# Which side chains suit an antibody against a SnoaL-like protein?

The surface this antibody covers runs from a short stretch of helix, through the loop that follows it, to neighbouring loops and strands. It offers both nonpolar side chains and exposed backbone. The target is a bacterial SnoaL-like domain-containing protein, and the binder is an Fv, a pair of heavy and light variable domains.

Target sequence: MTATLEEKNTALVLDALDTLFNRKDYAKAAQFWSGSYVQHSRHVPAGRDGLFGLVRTLGDLRFEYDRVIAKDDFVWVHSRYTSSASPAALIGVDILRIEDGKLVEHWDVLQDEATRGESAGGHPMFGDTFAGER

Starting design: VH: QVQLVQSGAEVKKPGSSVKVSCKASGGNFDKFGINWVRQAPGQGLEWMGGIVAIFDFINYAQKFQGRVTITADKSTSTAYMELSSLRSEDTAVYYCARSLYEDGFINYYFDVWGQGTTVTVSS VL: QSVLTQPPSASGTPGQRVTISCSGSSSYIERFKINWYQQLPGTAPKLLIYDNNKRPSGVPDRFSGSKSGTSASLAISGLQSEDEADYYCAAPLTIFIPAVFGGGIKLTVL

Predicted complex (target, then binder):
Amino acid sequence: MTATLEEKNTALVLDALDTLFNRKDYAKAAQFWSGSYVQHSRHVPAGRDGLFGLVRTLGDLRFEYDRVIAKDDFVWVHSRYTSSASPAALIGVDILRIEDGKLVEHWDVLQDEATRGESAGGHPMFGDTFAGER
Amino acid sequence: QVQLVQSGAEVKKPGSSVKVSCKASGGNFDKFGINWVRQAPGQGLEWMGGIVAIFDFINYAQKFQGRVTITADKSTSTAYMELSSLRSEDTAVYYCARSLYEDGFINYYFDVWGQGTTVTVSS
Amino acid sequence: QSVLTQPPSASGTPGQRVTISCSGSSSYIERFKINWYQQLPGTAPKLLIYDNNKRPSGVPDRFSGSKSGTSASLAISGLQSEDEADYYCAAPLTIFIPAVFGGGIKLTVL
Repeated sequence: MTATLEEKNTALVLDALDTLFNRKDYAKAAQFWSGSYVQHSRHVPAGRDGLFGLVRTLGDLRFEYDRVIAKDDFVWVHSRYTSSASPAALIGVDILRIEDGKLVEHWDVLQDEATRGESAGGHPMFGDTFAGER
Repeated sequence: QVQLVQSGAEVKKPGSSVKVSCKASGGNFDKFGINWVRQAPGQGLEWMGGIVAIFDFINYAQKFQGRVTITADKSTSTAYMELSSLRSEDTAVYYCARSLYEDGFINYYFDVWGQGTTVTVSS
Repeated sequence: QSVLTQPPSASGTPGQRVTISCSGSSSYIERFKINWYQQLPGTAPKLLIYDNNKRPSGVPDRFSGSKSGTSASLAISGLQSEDEADYYCAAPLTIFIPAVFGGGIKLTVL
């Protein structure tokens, strides 16, 4: 059974994010990100060099994902980013555009993960458990 | 022995800009994060933003976003902080402080400080 | 409004041990490494303690840091007149904001 474009793009994005953020294998990561990569995030400096520079600077960043949705050349990832230096993870959505098997463009919407006491509705922002109860 | 030497005191009018320099001597400037911290008269310390020289990774406190510009010149081992649209509330001593990049991480503590630059904003 | 709270002042006499506190929410204090800065009158801050309890080279061992529950503490044993200064605790606020400072505490040596 042949994987769909969306299935291939999902696998590519998850492998790329894991390679960069979790494994810190920058040589392999450079094979996933286009040299013309465009970044729309509030926090990430321009281009592939800006993204890799961020990860190198904050070298204890870890990436997790929950829900992933793909349509055409876009992949939307429900993401959690953690660092031992930060009291709160960042939760949100990464939006990646893929062209010719490469990550070419990215947007995000991120906010601080709420603890149980900070949650107005009493439900976690990510996964099944609240921050600090994991 | 690493030292940070800052530019001299400035007196400015409201609405103008100020650019403070921070020259590093000793050590490897590429490995420095240069952070800007201000202290209004009789007040505490407030982080404004910083740059990690090797990656040109720049980050600003939200309060100063849009008014502060931080840069570095690796050839002169000098960082700069420019604050625009000055108000009387910007009267303060402005410090640069080093965080060291080592072991694959930028440290979150500031182990070397410049002498401070007094900026007075008055008409 | 400070994420880290310090009393405005403290005092001690030469030779005594004093403890300077820094408090915040339990999740914040538990997760972040706390740093301490000394600011002598008219001078720049100086790193005194980093990563909760580590001393940089040149800081005497009579300065020690600890962290428990909702607070961090700086202990100064064998108090000396030159220890009269403002003391600031600091920690990251987010992965992008490396330092938020407590309001500072003025230590007077009587």

All structures and binding outcomes here come from prediction, and none from measurement. Residues are numbered sequentially along each chain, without an antibody numbering scheme, and binder residues are marked heavy or light. Each step makes a variant of the current lead, the best design so far, and is compared with it.

## Step 1: Heavy Gly104Ala

What does heavy Gly104Ala, which adds a methyl group to CDR-H3, do?

The modelled interface holds about level, and the starting design remains the current lead. The glycine only grazes target Arg56 and Gly59, whereas the alanine forms a backbone-to-backbone hydrogen bond with Gly59. Elsewhere, heavy Val52 loses its packing against target Thr57, and light Phe96 against target Leu58 and Leu90. The gain and losses may cancel.

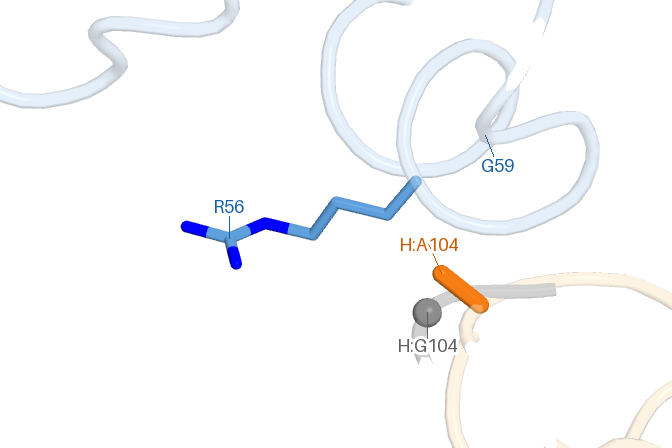
Heavy Gly104Ala is shown with the old residue in gray, the new one in orange and target Arg56 and Gly59 in blue. Throughout, dashed lines are the polar contacts of just the one model drawn; some don't hold up in repeat predictions, and the text doesn't count them.

## Step 2: Heavy Phe57Leu/Tyr101Asp

How does the design respond when heavy Phe57Leu/Tyr101Asp replaces two aromatic residues?

It is predicted to bind more weakly. In the current lead, heavy Phe57 of CDR-H2 rests against target Pro45, Leu54 and Thr57. Heavy Tyr101 of CDR-H3 lies against target Arg56 and Thr57 and hydrogen-bonds to the Arg56 backbone. The variant cannot be placed reliably on the target. Losing ring surface over the helix is a plausible cause, but neither substitution can be singled out.

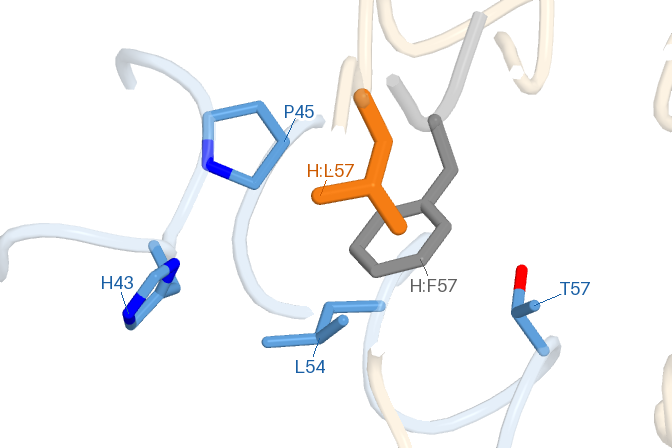
Heavy Phe57Leu appears with target His43, Pro45, Leu54 and Thr57.

## Step 3: Light Arg31Tyr

What happens when light Arg31Tyr trades a positive charge in CDR-L1 for a ring?

The modelled interface deteriorates. The arginine lies against target Pro87, in a loop, while the tyrosine's contacts are unknown because the variant's pose is uncertain. Rings often stack well on proline, so this position may instead favor a long, flexible or charged side chain.

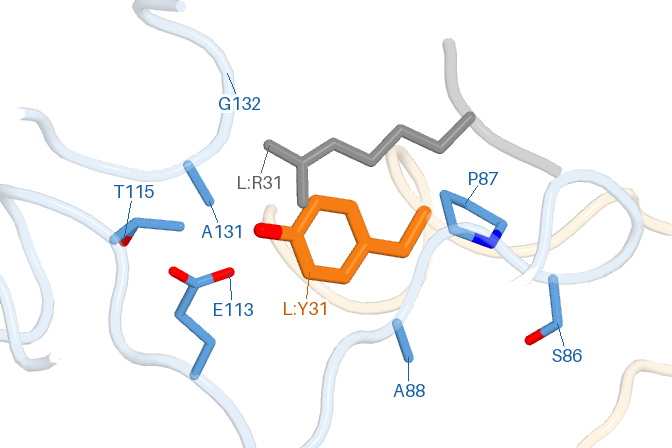
Light Arg31Tyr is drawn with target residues including Ser86, Pro87, Ala88 and Glu113.

## Step 4: Heavy Tyr108Ala

What follows from trimming a CDR-H3 ring to a methyl group with heavy Tyr108Ala?

Predicted binding weakens. The tyrosine touches target Ala85, and the alanine variant has no dependable pose. Alanine is probably too short to reach that target loop, though the ring might also help support CDR-H3 itself.

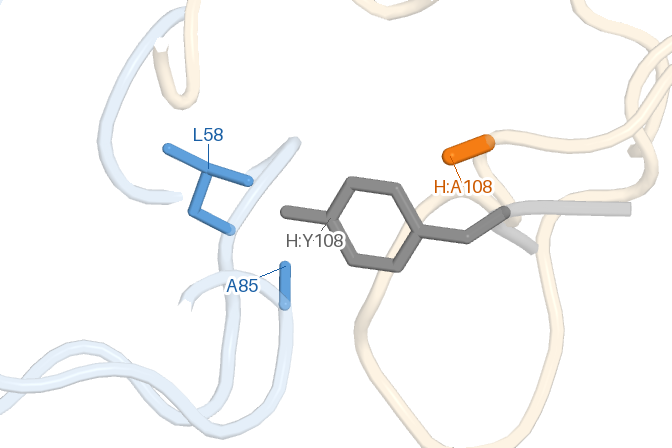
Heavy Tyr108Ala is shown beside target Leu58 and Ala85.

## Step 5: Heavy Ile106Tyr/light Tyr28Trp

How do the larger side chains of heavy Ile106Tyr/light Tyr28Trp fare?

Together they make the modelled interface deteriorate. Heavy Ile106 in CDR-H3 sits against target Thr57, and their backbones share a hydrogen bond. Light Tyr28 in CDR-L1 has no consistent target contact. The variant's placement is unresolved. A ring at heavy 106 could disturb the backbone pairing, but the tryptophan may contribute too.

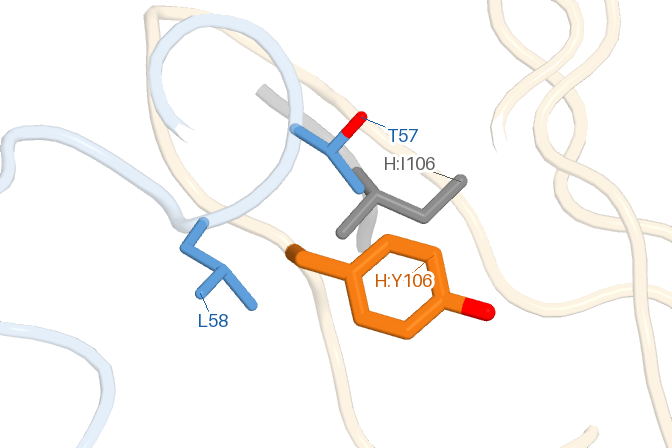
Heavy Ile106Tyr appears next to target Thr57 and Leu58.

## Step 6: Heavy Phe57Gln

What is the effect of a polar amide in CDR-H2, through heavy Phe57Gln?

This variant is expected to bind more weakly. Phenylalanine covers target Pro45, Leu54 and Thr57, and with glutamine no trustworthy pose emerges. Because the substitution is made alone, it suggests that this largely nonpolar patch prefers a flat ring to a flexible polar chain.

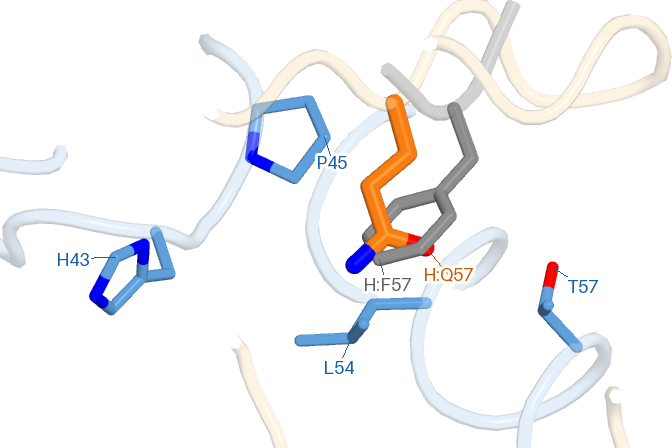
Heavy Phe57Gln is drawn with target His43, Pro45, Leu54 and Thr57.

## Step 7: Heavy Tyr108Trp

What does enlarging the ring with heavy Tyr108Trp bring?

The modelled interface deteriorates. Whether tryptophan keeps the tyrosine's contact with target Ala85 is unclear, since the complex is not modelled with confidence. With both alanine and tryptophan falling behind, tyrosine's size or its hydroxyl seems to suit this position.

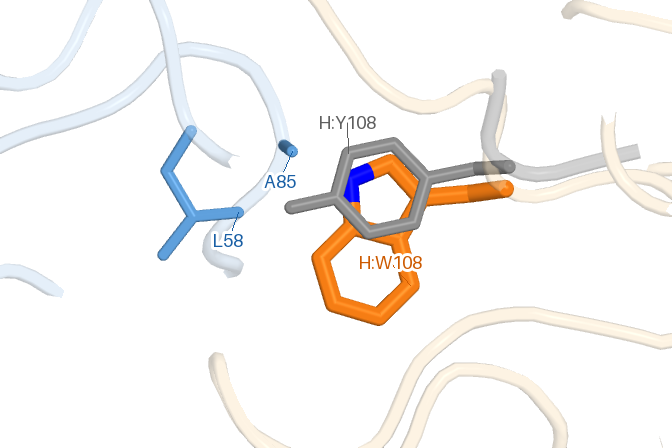
Heavy Tyr108Trp is shown with target Leu58 and Ala85.

## Step 8: Heavy Val52Trp

How does heavy Val52Trp, a much bulkier residue in CDR-H2, compare?

Weaker binding is predicted, so the starting design is still the current lead. The valine rests on target Thr57, and the tryptophan variant finds no reliable position. Several heavy-chain residues already surround that threonine, which may leave too little room for an indole ring.

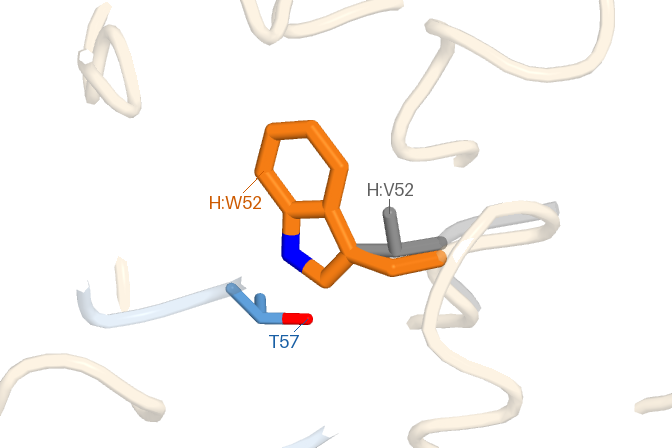
Heavy Val52Trp, laid onto the earlier design's pose, is shown with target Thr57.

## Step 9: Heavy Phe105Thr

What happens when heavy Phe105Thr puts a small polar residue into CDR-H3?

The modelled interface improves greatly, and this variant becomes the current lead. Phenylalanine only brushes target Thr57, Gly59 and Asp60. Threonine hydrogen-bonds to the backbone of target Thr57 and Gly59 and fits against Gly59 and Asp60.

Where a helix gives way to a loop, backbone groups are often left without partners, and glycine has no side chain to shield them. A short residue with a hydroxyl can probably approach and satisfy them as a phenyl ring cannot.

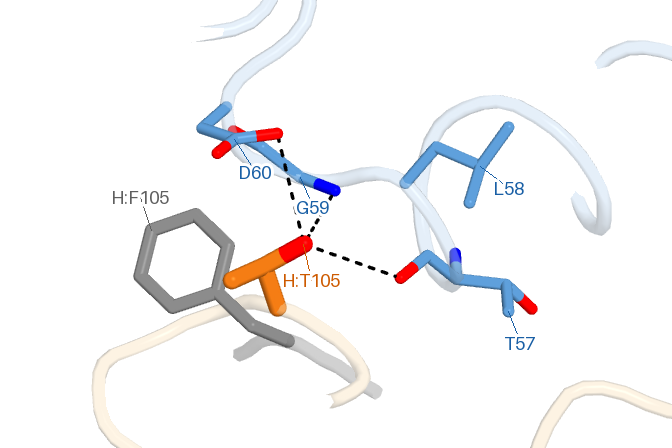
Heavy Phe105Thr appears with target Thr57, Leu58, Gly59 and Asp60.

## Step 10: Heavy Ile58Glu/Tyr101Phe

With heavy Thr105 in place, what comes of heavy Ile58Glu/Tyr101Phe?

The pair is predicted to bind more weakly. Heavy Ile58 in CDR-H2 scarcely reaches target Pro45, and glutamate makes no lasting contact. Phenylalanine at heavy 101 keeps the packing against target Thr57 but loses both the packing and the backbone hydrogen bond with target Arg56. Light Arg31 gains a contact with target Pro87. The missing hydroxyl is a likely cause, although the added charge is not tested separately.

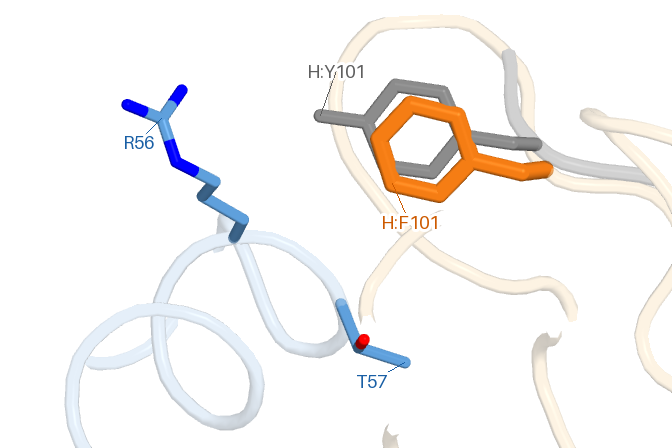
Heavy Tyr101Phe is drawn beside target Arg56 and Thr57.

## Step 11: Heavy Thr105Leu/light Lys33Asn

Where does heavy Thr105Leu/light Lys33Asn leave the design?

Its modelled interface deteriorates sharply. Heavy Thr105 bonds to the backbone of target Thr57 and Gly59, while light Lys33 in CDR-L1 only skims target Ala85. The variant has no credible pose. Leucine's side chain cannot form hydrogen bonds, which fits step 9, but the light-chain substitution may share responsibility.

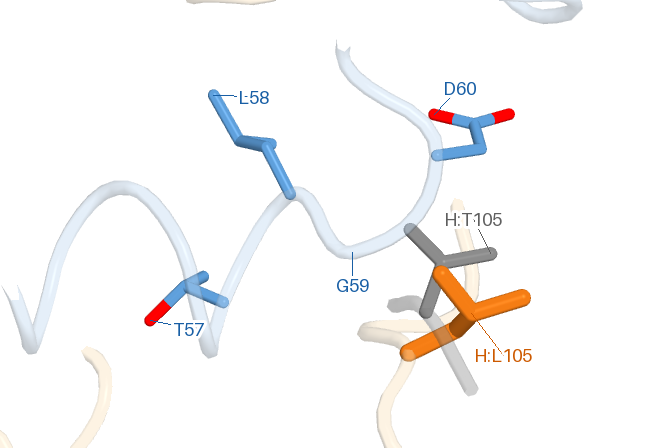
Heavy Thr105Leu is shown with target Thr57, Leu58, Gly59 and Asp60.

## Step 12: Light Ile95His

What does light Ile95His, a polar ring in CDR-L3, change?

Predicted binding becomes far weaker. The isoleucine meets target Leu90, on a strand, and the histidine variant cannot be positioned with any certainty. In this particular design, the light chain may depend on that nonpolar contact to stay seated.

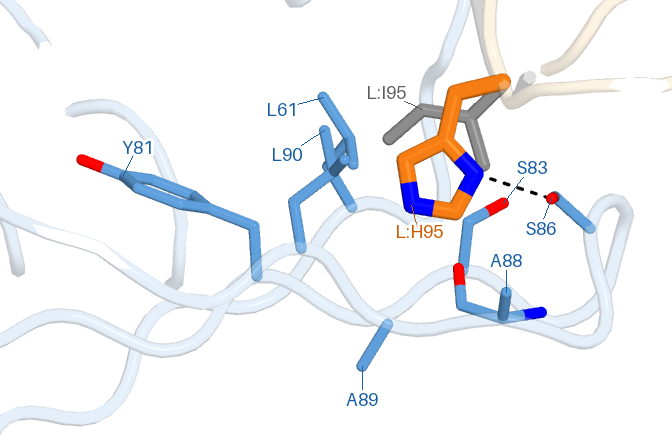
Light Ile95His appears among target residues including Leu61, Tyr81, Ser86 and Leu90.

## Step 13: Heavy Phe57Tyr

What results from adding a hydroxyl with heavy Phe57Tyr?

The design is predicted to bind much more tightly and takes over as the current lead, keeping heavy Thr105. Tyrosine lies against target Pro45, Gly53, Leu54 and Thr57, just as phenylalanine does, and light Arg31 gains packing against target Pro87. Retaining the ring agrees with steps 2 and 6, but these contacts do not explain so large a gain.

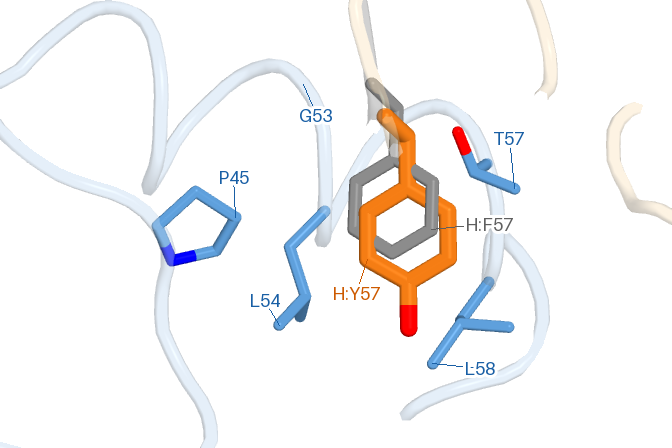
Heavy Phe57Tyr is drawn with target Pro45, Gly53, Leu54, Thr57 and Leu58.

## Step 14: Light Arg31Ala

How does shortening a CDR-L1 side chain with light Arg31Ala turn out?

The modelled interface deteriorates. In the current lead, the arginine lies along target Pro87 and Ala88 and forms a salt bridge with target Glu118. Alanine retains only the Pro87 contact. Taken with the tyrosine of step 3, this suggests that arginine's reach and positive charge are useful here.

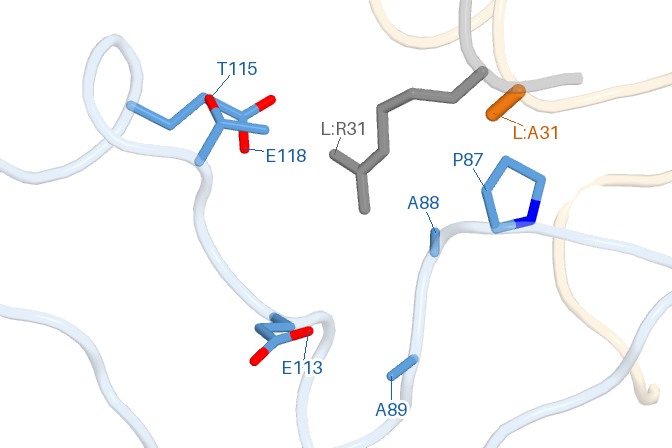
Light Arg31Ala is shown with target residues including Pro87, Ala88 and Glu118.

## Step 15: Light Phe32Ala/Thr94Asn

What happens when light Phe32Ala/Thr94Asn alters CDR-L1 and CDR-L3 together?

The modelled interface improves, and both substitutions join the current lead. Light Phe32 touches target Ser86 and Pro87, whereas alanine touches only Pro87. Light Thr94 grazes target Ser86 and Asp112, and asparagine adds an equally faint contact with Pro87.

The gains appear next door: light Arg31 hydrogen-bonds to the backbone of target Pro87, and light Ile95 picks up packing against target Thr82. The light chain may be settling more closely around this loop, but neither substitution can take the credit alone.

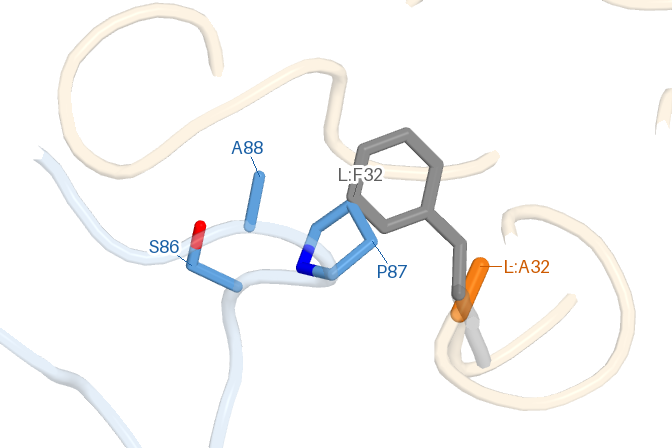
Light Phe32Ala appears beside target Ser86, Pro87 and Ala88.

## Step 16: Light Ile95His

How does light Ile95His behave alongside heavy Tyr57 and light Ala32 and Asn94?

Predicted binding is essentially unchanged, so the current lead keeps isoleucine. That residue now contacts target Leu61, Tyr81, Thr82 and Leu90, and its backbone hydrogen-bonds to target Ser86. Histidine keeps that bond and lies against target Leu61, Thr82, Ser83, Ser86 and Leu90. It adds hydrogen bonds to target Ser83 and the backbone of Tyr81 and Ala88.

Elsewhere, heavy Tyr57 gains contact with target Gly53 and light Arg31 with target Ala88, while light Ala32 loses target Pro87. The new bonds may only repay the cost of burying a polar ring. The contrast with step 12 shows how much a substitution's predicted effect can depend on the rest of the design.

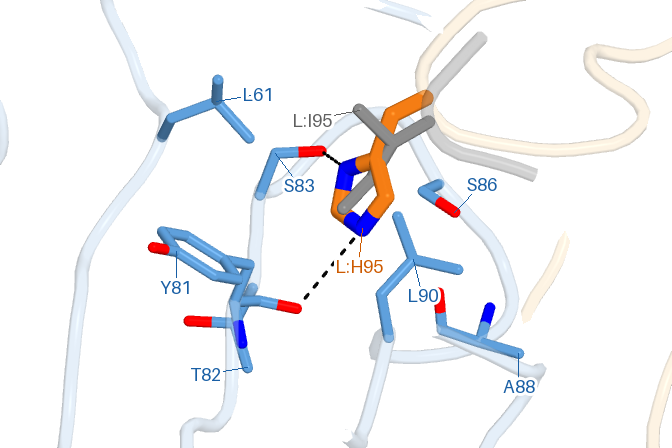
Light Ile95His is drawn with target residues including Tyr81, Ser83, Ser86, Ala88 and Leu90.

## The resulting design

The best design overall is that of step 15, carrying heavy Phe57Tyr/Phe105Thr and light Phe32Ala/Thr94Asn. Its interface is modelled with confidence, and it is predicted to bind far more tightly than the start.

Final sequence: VH: QVQLVQSGAEVKKPGSSVKVSCKASGGNFDKFGINWVRQAPGQGLEWMGGIVAIFDYINYAQKFQGRVTITADKSTSTAYMELSSLRSEDTAVYYCARSLYEDGTINYYFDVWGQGTTVTVSS VL: QSVLTQPPSASGTPGQRVTISCSGSSSYIERAKINWYQQLPGTAPKLLIYDNNKRPSGVPDRFSGSKSGTSASLAISGLQSEDEADYYCAAPLNIFIPAVFGGGIKLTVL

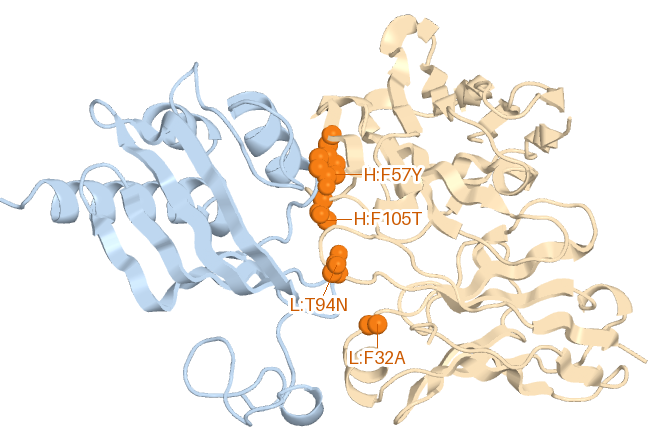
The whole final complex is shown with the target in pale blue, the binder in pale orange and the side chains that differ from the start as orange spheres.

## What does this target want from a binder?

The predictions favor a heavy chain gathered around target Thr57. Heavy Phe55, Tyr57 and Tyr101 cover the helix with aromatic rings, and tyrosine is clearly preferred at heavy 57. Exposed target backbone takes hydrogen bonds from heavy Tyr101, from the backbone of heavy Ile106 and from a small polar threonine at heavy 105. Compact valine suits heavy 52, and tyrosine suits heavy 108, against target Leu58 and Ala85.

In the light chain, they favor arginine at 31 beside target Pro87, with Ala32 and Asn94 supported only as a pair. Nonpolar light Ile95 and Phe96 cover target Leu90, and histidine at light 95 is tolerated only in the later design.

The predictions argue against removing the ring at heavy 57, placing tryptophan at heavy 52, swapping heavy Tyr108 for alanine or tryptophan, giving up light Arg31, or putting a large nonpolar residue at heavy 105. Replacing heavy Tyr101 or Ile106 also looks unfavorable, though that evidence comes only from paired substitutions.